# Editing a nanobody against an Actinomycetota antibiotic biosynthesis monooxygenase

Target, the monooxygenase or possibly one domain of it: MDPLYLVAVIKPKAEGAATVREFLDSMIAATRDEDGCEMYDLVVGDDDPSTWLMIEKWSSREHWDAHMVTPHVAKGNEALAGLLREPTELRFYSAK

Starting binder, a 112-residue nanobody: EVQLVESGGGLVQAGGSLRLSCVASGIISSDGPQAWYRQPPGNERDWVATIYRGATSYADSVKGRFTVSRDNAKNTLYLQMNSLEPEDTATYYCWDNWNQIWGQGTLVTVSS

Predicted structure:
């Protein structure tokens, strides 16, 4: 099984950023306990602090699919609706 | 325009069963997570269940009683509700995560 690498691009509205961060902090703690989660780090660009990236590595695509249905992701996705400048973009990668 | 339409709600006695459907009109990505939520009268909307590519997850209060499923050929999301209890009374909504849309809701009333 090839590991799955991805980046989630998160663009909070300025007004909603604190709320988005609070939900993301809770989601990060829960996600790191999930089976197959190898990396789950929230980062921000020093030159573009309005865009946040979730840097993720999972043991397999199936592990990430299970992650997407967990309560902490489901509740977070609903709670964050309307707080983002655009929908979260997912960029998938393979190791070189 | 994409719309989600729930159906199958109604009045049912405690211990009974009910099957909700959510039919999508327009183009809906079958690759995205879809979920059921419910809003009890006078309360906030609560998450119930999510399905994504065959993976499922449930709120603790419904585990073992409710089953979420999807028929891709019919573009329809289902919620099978068994062993219904009065506290399951709520308006049930379907949610498509990647399209960011809600259905209009279908009322389920469970009488004792």
């Amino acid at each position: 099984m090839d590991p799955l690498y991805l980046v989630a691009v998160i663009k909070p509205k300025a007004e909603g950023a604190a709320t988005v961060r609070e939900f993301l902090d809770s989601m990060i703690a829960a996600t790191r306990d999930e089976d197959g989660c190898e990396m789950y780090d929230l980062v921000v660009g020093d030159d573009d602090p309005s865009t946040w990236l979730m840097i993720e590595k999972w043991s397999s695509r199936e592990h990430w699919d299970a992650h997407m249905v967990t309560p902490h992701v489901a509740k977070g996705n609903e709670a964050l609706a309307g707080l983002l400048r655009e929908p979260t973009e997912l960029r998938f990668y393979s190791a070189k | 325009e994409v719309q989600l339409v729930e159906s199958g709600g109604g009045l049912v006695q405690a211990g009974g069963s009910l099957r909700l459907s959510c039919v999508a009109s327009g183009i809906i990505s079958s690759d995205g997570p879809q979920a059921w939520y419910r809003q009890p009268p006078g309360n906030e909307r609560d998450w119930v269940a999510t399905i994504y590519r065959g993976a499922t997850s449930y709120a603790d209060s419904v585990k073992g009683r409710f089953t979420v499923s999807r028929d891709n050929a019919k573009n329809t999301l289902y919620l099978q509700m068994n062993s219904l209890e009065p506290e399951d009374t709520a308006t049930y909504y379907c949610w498509d995560n990647w399209n960011q849309i809600w259905g209009q809701g279908t009322l389920v009333t469970v009488s004792s």

The site centred on a largely helical stretch of the target, where the nonpolar W64, M68, V69, P71 and A74 lay between R61 at one end and N77 and E78 at the other. The binder's CDR2 covered target residues from R61 to V69, its framework met those from P71 to E78, and its CDR3 reached target strand residue L90. Numbering is sequential along each chain and follows no antibody scheme.

All structures and binding effects here were computed, and none was measured. Each round edited the best design so far, called the parent sequence.

## CDR2 and its neighbours at target M68 and V69

Round 1 made T50→V in CDR2, where the threonine had rested against target V69. With this edit in the parent sequence, predicted binding was essentially unchanged. Valine kept that contact and reached target A74, while binder W95 gained contact with target E78. The two side chains are similar in shape, so the hydroxyl was probably dispensable. The edit was not kept.

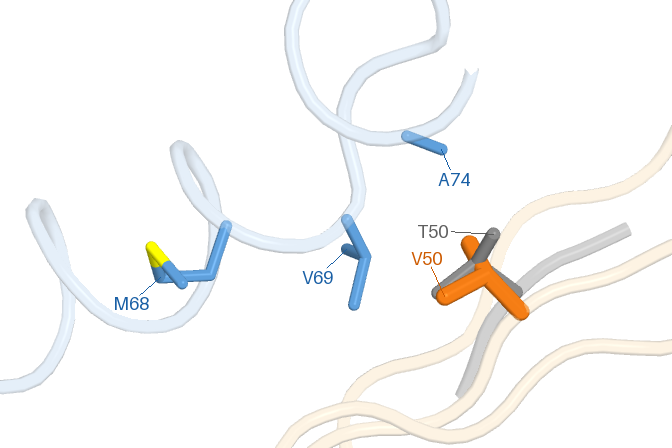
T50→V near target M68, V69 and A74, with the old side chain gray, the new one orange and target residues blue. Only one of the repeated predictions is pictured each time, with dashes for its possible hydrogen bonds; the discussion ignores those that don't recur across predictions.

Round 2 made T50→S/S57→T. Both original residues touched target V69, and S57 also hydrogen-bonded to its backbone. Per the model, the pair probably lowered affinity, and it was dropped. The binder could not be placed reliably, leaving no contacts to interpret. Either the methyl group removed at position 50 or the one added at 57 could have been responsible.

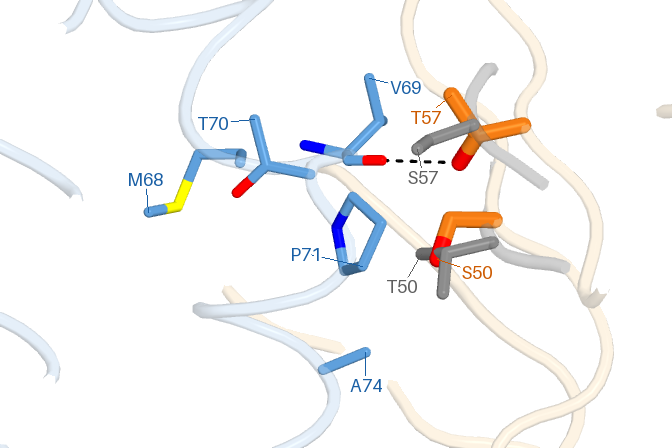
T50→S/S57→T with target M68, V69, T70, P71 and A74.

Round 3 made I51→V, shortening a CDR2 residue that only grazed target V69. The edited binder was predicted to roughly match the parent sequence, which stayed in place. Valine grazed the same residue, suggesting that the missing carbon had contributed little to the interface.

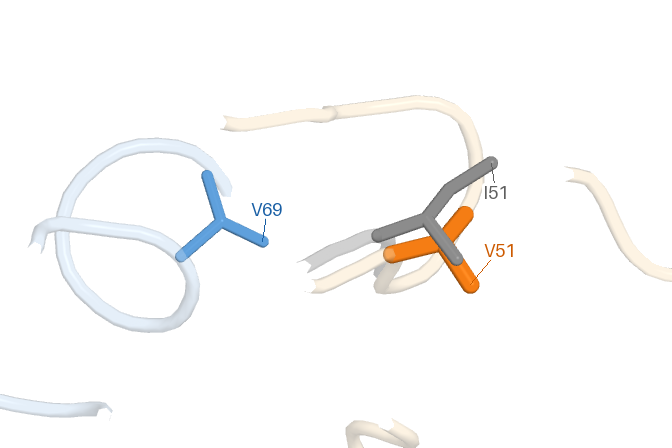
I51→V beside target V69.

Round 4 made P33→R/W95→L. In CDR1, P33 had sat against target M68, while W95 in CDR3 had only brushed target A81. In summary, the prediction was a large setback, and both edits were discarded. No dependable bound arrangement emerged. A long, charged arginine may fit poorly where a compact proline met methionine, although the edits were not separated.

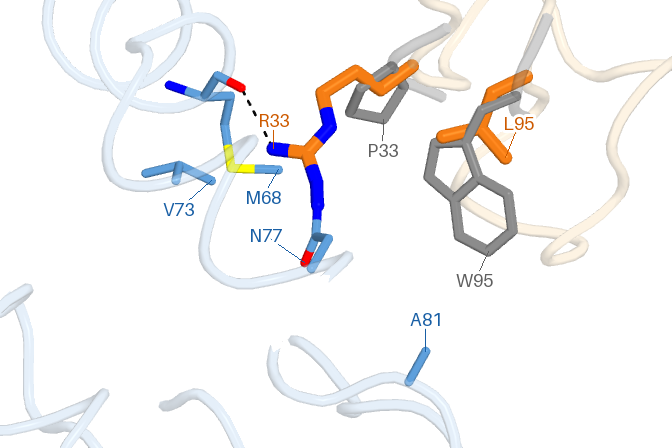
P33→R/W95→L with target M68, V73, N77 and A81.

Round 5 made S57→G, removing the CDR2 side chain that lay against target V69 and hydrogen-bonded to its backbone. The calculation suggested a far more potent binder, and this became the parent sequence. Glycine itself hardly met V69, and the new contacts appeared in the framework: binder Y37 hydrogen-bonded to target N77, and binder R45 settled against target E78 in a salt bridge. Removing the side chain, or freeing the backbone, may have let the whole binder seat better, outweighing the lost hydrogen bond.

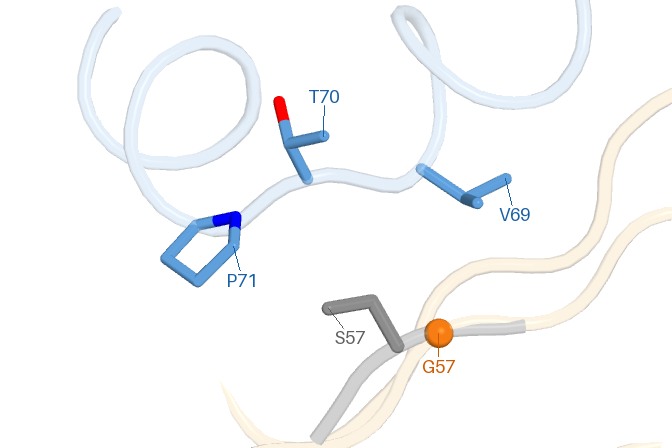
S57→G with target V69, T70 and P71.

## The CDR2 turn near target D65

Round 6 made R53→A. The arginine had touched target R61 and D65, forming a salt bridge with D65 while lying close to the like charge of R61. When alanine was introduced, modelled binding weakened, so arginine stayed. Alanine still touched D65 but could not pair with its charge. The salt bridge and the longer side chain were apparently worth more than any relief from repulsion.

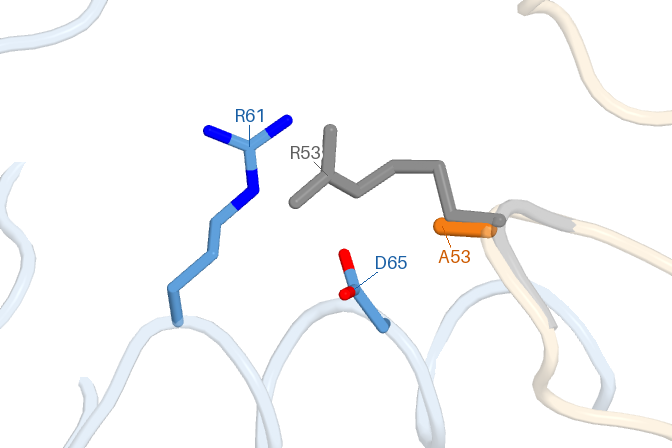
R53→A with target R61 and D65.

Round 7 made T56→P at a residue in only glancing contact with target V69. According to the model, this probably cut affinity sharply, and it was rejected. Proline kept the glancing contact, but neighbouring binder A55 lost its hold on target D65 and V69. Proline restricts the backbone and has no amide hydrogen, so it may have distorted the turn that presented A55.

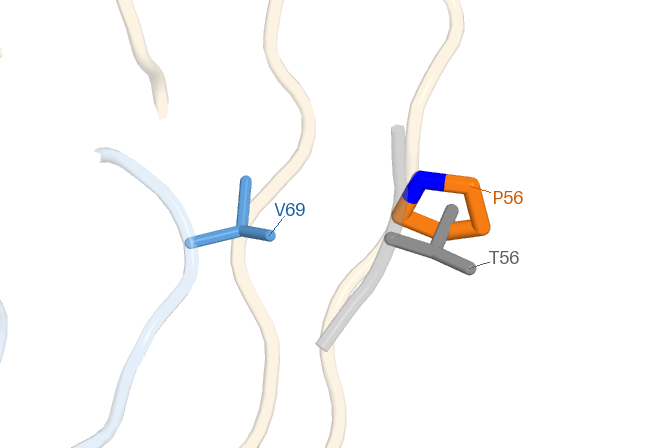
T56→P beside target V69.

## CDR3 at target N77

Round 8 made W95→Y, at a tryptophan that by then leaned on target N77. The tyrosine variant was computed to bind about as well as the parent sequence and was not adopted. Tyrosine kept the contact, and binder N97 gained a hydrogen bond to the same asparagine. A smaller aromatic ring seemed sufficient, and the extra bond brought no evident benefit.

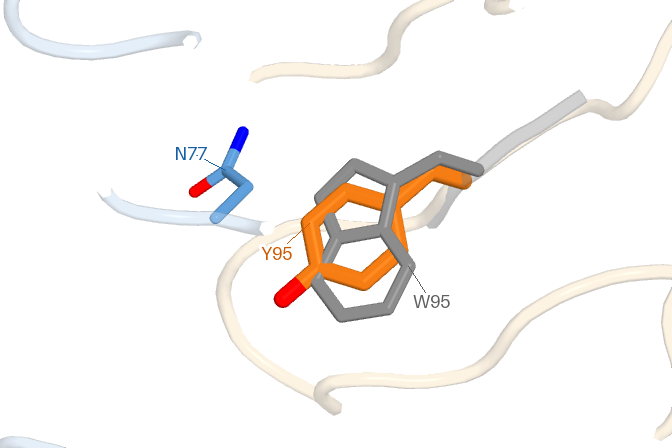
W95→Y beside target N77.

## CDR2 along the target surface from R61 to P71

Round 9 made A55→V/T56→F. A55 had fitted against target D65 and V69, while T56 only skimmed V69. The predicted result was a neutral change, and neither edit was kept. V55 made only light contact with target D65, A66 and V69, and F56 remained peripheral. Binder R53 lost its packing against target R61, as did binder W102 against target E78. The thinner contacts did not explain why the pair was tolerated.

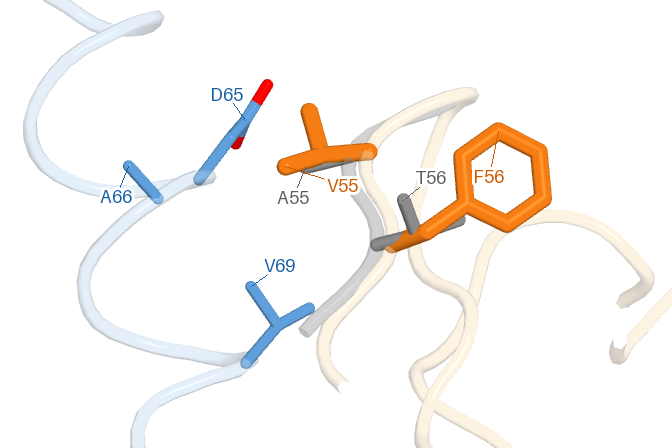
A55→V/T56→F with target D65, A66 and V69.

Round 10 made Y52→S/R53→W/A55→N/T56→N. Y52 had covered target W64, D65 and M68 and hydrogen-bonded to target R61. R53 had supplied the salt bridge to D65, A55 had met D65 and V69, and T56 had brushed V69. The model suggested a much less potent binder, and the set was discarded. No trustworthy complex was obtained. Losing the ring and the salt bridge together was a plausible cause, but no single edit could be blamed.

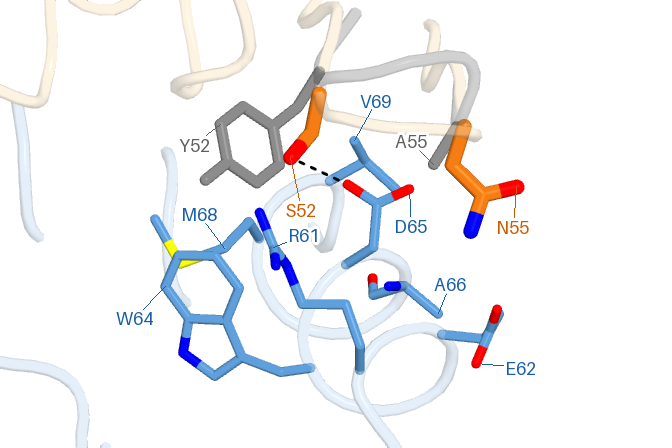
Y52→S and A55→N with target R61, W64, D65, M68 and V69.

Round 11 made T50→I/I51→F/Y52→R/T56→S. T50 had rested on target V69, I51 and T56 had grazed it, and Y52 had spanned target R61, W64, D65 and M68. With these edits introduced, predicted binding was greatly weakened, and the parent sequence stood.

Locally the contacts looked reasonable: I50 added target A74, and R52 lay along target W64 and M68 with a salt bridge to D65. However, the hydrogen bond to target R61 was gone, as were the framework hydrogen bond and salt bridge gained in round 5. The altered CDR2 may have shifted the binder at the expense of its other side.

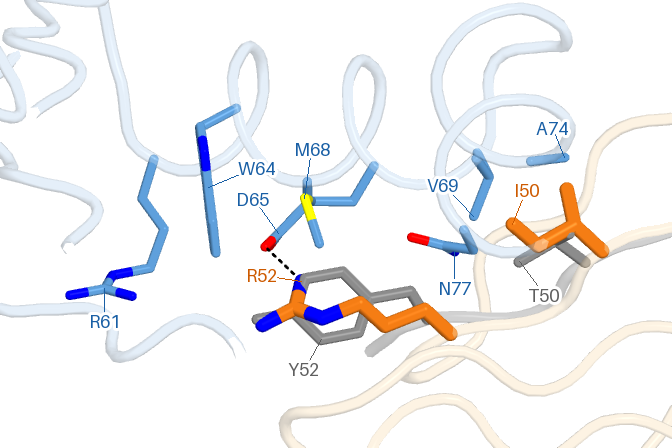
Y52→R and T50→I with target R61, W64, D65, M68, V69 and A74.

Round 12 made G57→R, where glycine had scarcely reached target V69. Per the model, affinity probably fell steeply, and glycine was retained. The binder had no well-defined placement, so crowding by the long side chain could only be inferred.

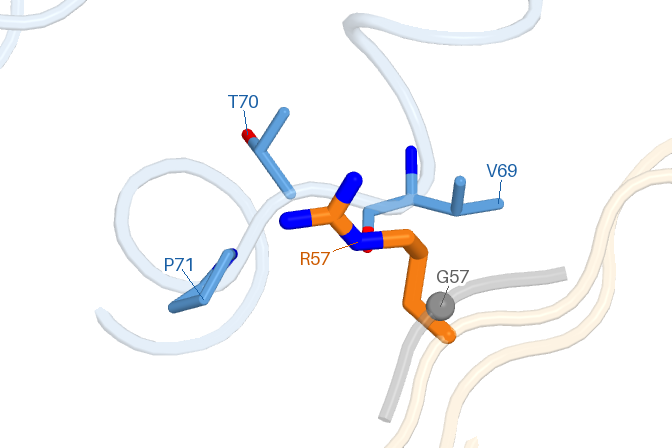
G57→R with target V69, T70 and P71.

Round 13 made G57→K at the same glycine beside target V69. This binder was predicted to fall far short of the parent sequence and was dropped. Its position on the target was again uncertain. Lysine and arginine are both positive, but neutral serine had also done much worse than glycine. Limited room or a need for glycine's backbone freedom therefore fitted the series better than charge alone.

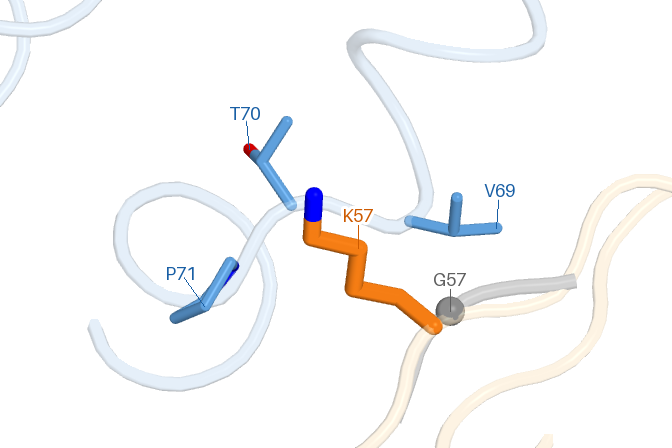
G57→K with target V69, T70 and P71.

## The target patch at W64 and M68

Round 14 made Y52→F/W95→S. Y52 had lain across target W64, D65 and M68 with a hydrogen bond to target R61, and W95 had met target N77. Overall, the computed change was neutral, and it was not carried forward. Phenylalanine preserved the packing without the hydrogen bond, while S95 made no lasting contact. Binder Y37 lost its hydrogen bond to N77, and binder R45 and W102 no longer pressed against target E78. Neither the hydroxyl at position 52 nor the ring at 95 appeared essential, though the contacts did not show why these losses cost so little.

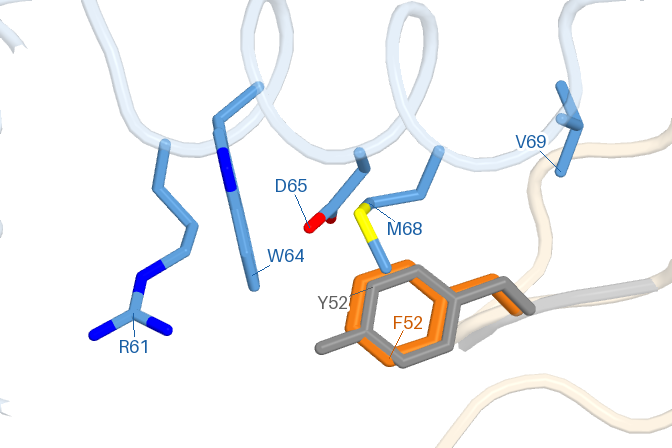
Y52→F with target R61, W64, D65, M68 and V69.

Round 15 made Y52→L/T56→I, replacing the same tyrosine and the threonine at the fringe of target V69. The prediction pointed to a more potent binder, and the pair entered the parent sequence. Leucine held target W64, D65 and M68 without a hydrogen bond to R61, while isoleucine only brushed V69. Binder R53 lost its close packing with D65 but kept the salt bridge. Leucine may suit the tryptophan and methionine surface, or isoleucine may support the loop, but neither edit was tested alone.

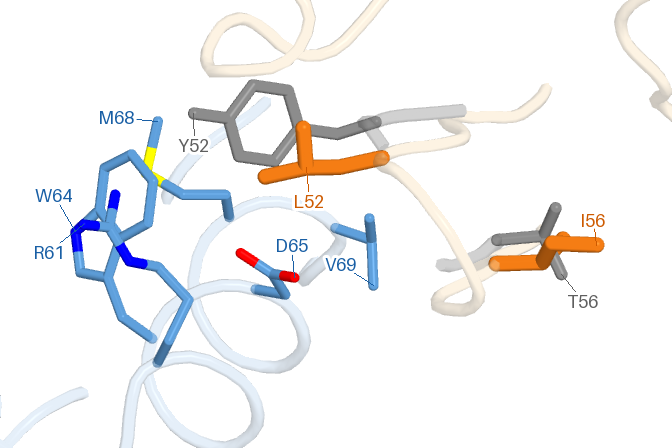
Y52→L/T56→I with target R61, W64, D65, M68 and V69.

Round 16 made L52→T, at the leucine now seated against target W64, D65 and M68. When threonine was introduced, modelled binding became far weaker, so leucine stayed. Threonine touched only D65, and binder R53 lost its salt bridge to that residue. New contacts from the backbone of binder D31 to target R61, binder P33 to target W64 and binder Y37 to target A74 did not compensate. Threonine was probably too short and polar to cover the hydrophobic patch.

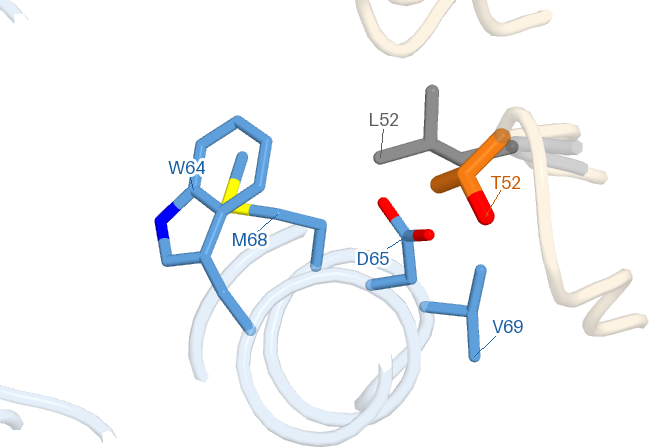
L52→T with target W64, D65, M68 and V69.

## CDR1 and CDR3 beside the target strand

Round 17 made G32→Y/Q34→M/W98→E/N99→T, the first two in CDR1 and the others in CDR3. Of the old residues, only W98 had consistently touched the target, by then at F92. Per the model, the set probably boosted affinity, and it became the parent sequence.

Y32 lay against target L90 and hydrogen-bonded to its backbone. M34 made no persistent contact, and E98 and T99 only skimmed target P87. The unedited binder Q100 now met target T88 and hydrogen-bonded to its backbone, while binder Y37 lost packing against target N77 but kept its hydrogen bond. The new links to the target backbone may have outweighed the lost F92 contact, although the gain could not be assigned to any one edit.

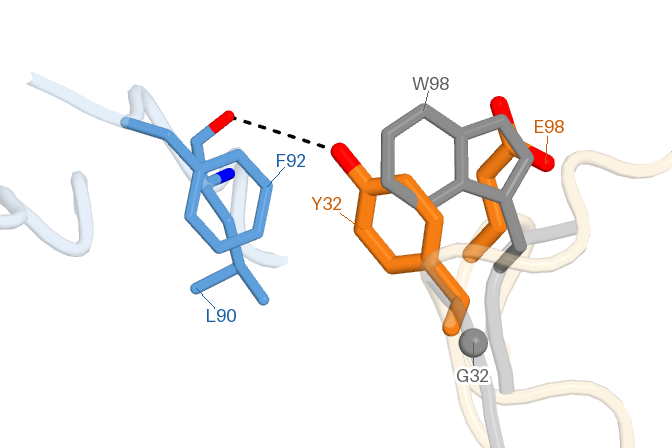
G32→Y and W98→E with target L90 and F92.

## The whole interface

The best design came from round 17 and carried G32→Y/Q34→M/Y52→L/T56→I/S57→G/W98→E/N99→T. It was predicted to bind far better than the starting nanobody, and its interface was modelled with confidence.

Final sequence: EVQLVESGGGLVQAGGSLRLSCVASGIISSDYPMAWYRQPPGNERDWVATILRGAIGYADSVKGRFTVSRDNAKNTLYLQMNSLEPEDTATYYCWDNETQIWGQGTLVTVSS

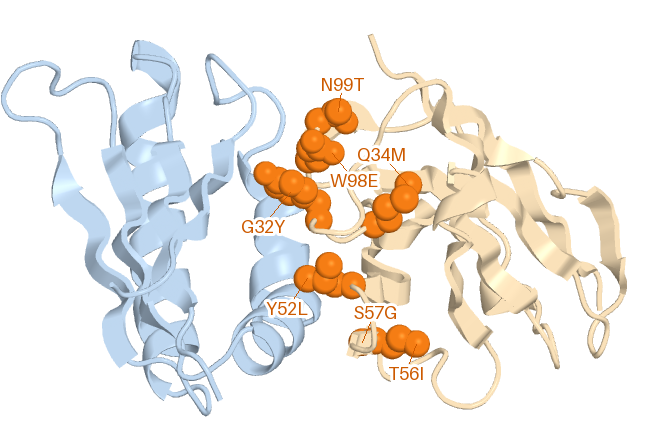
The final complex, with the target pale blue, the binder pale orange and side chains that differ from the start shown as orange spheres.

The predictions favor a binder that covers target W64 and M68 with a sizeable hydrophobic side chain at position 52. Leucine served in the best design, and aromatic rings were tolerated. They also favor glycine at binder position 57, beside target V69, and arginine at 53 to pair with target D65. Compact binder residues P33, T50 and A55 completed this side of the interface, while positions 51 and 95 accepted some substitutions.

Further along, the favored design used its framework: W47 against target P71 and A74, Y37 hydrogen-bonded to target N77 and the A74 backbone, and R45 paired with target E78. Binder Y32 and Q100 extended the interface to the backbone of target L90 and T88, an arrangement supported only by a combined edit.

The predictions argue against long, charged side chains at binder position 57, proline at 56, a small polar residue at 52 and trimming R53 to alanine. Broad rewrites of CDR2 also fared poorly. An added local contact was no guarantee of better predicted binding, so an edit is best judged by its effect across the whole interface.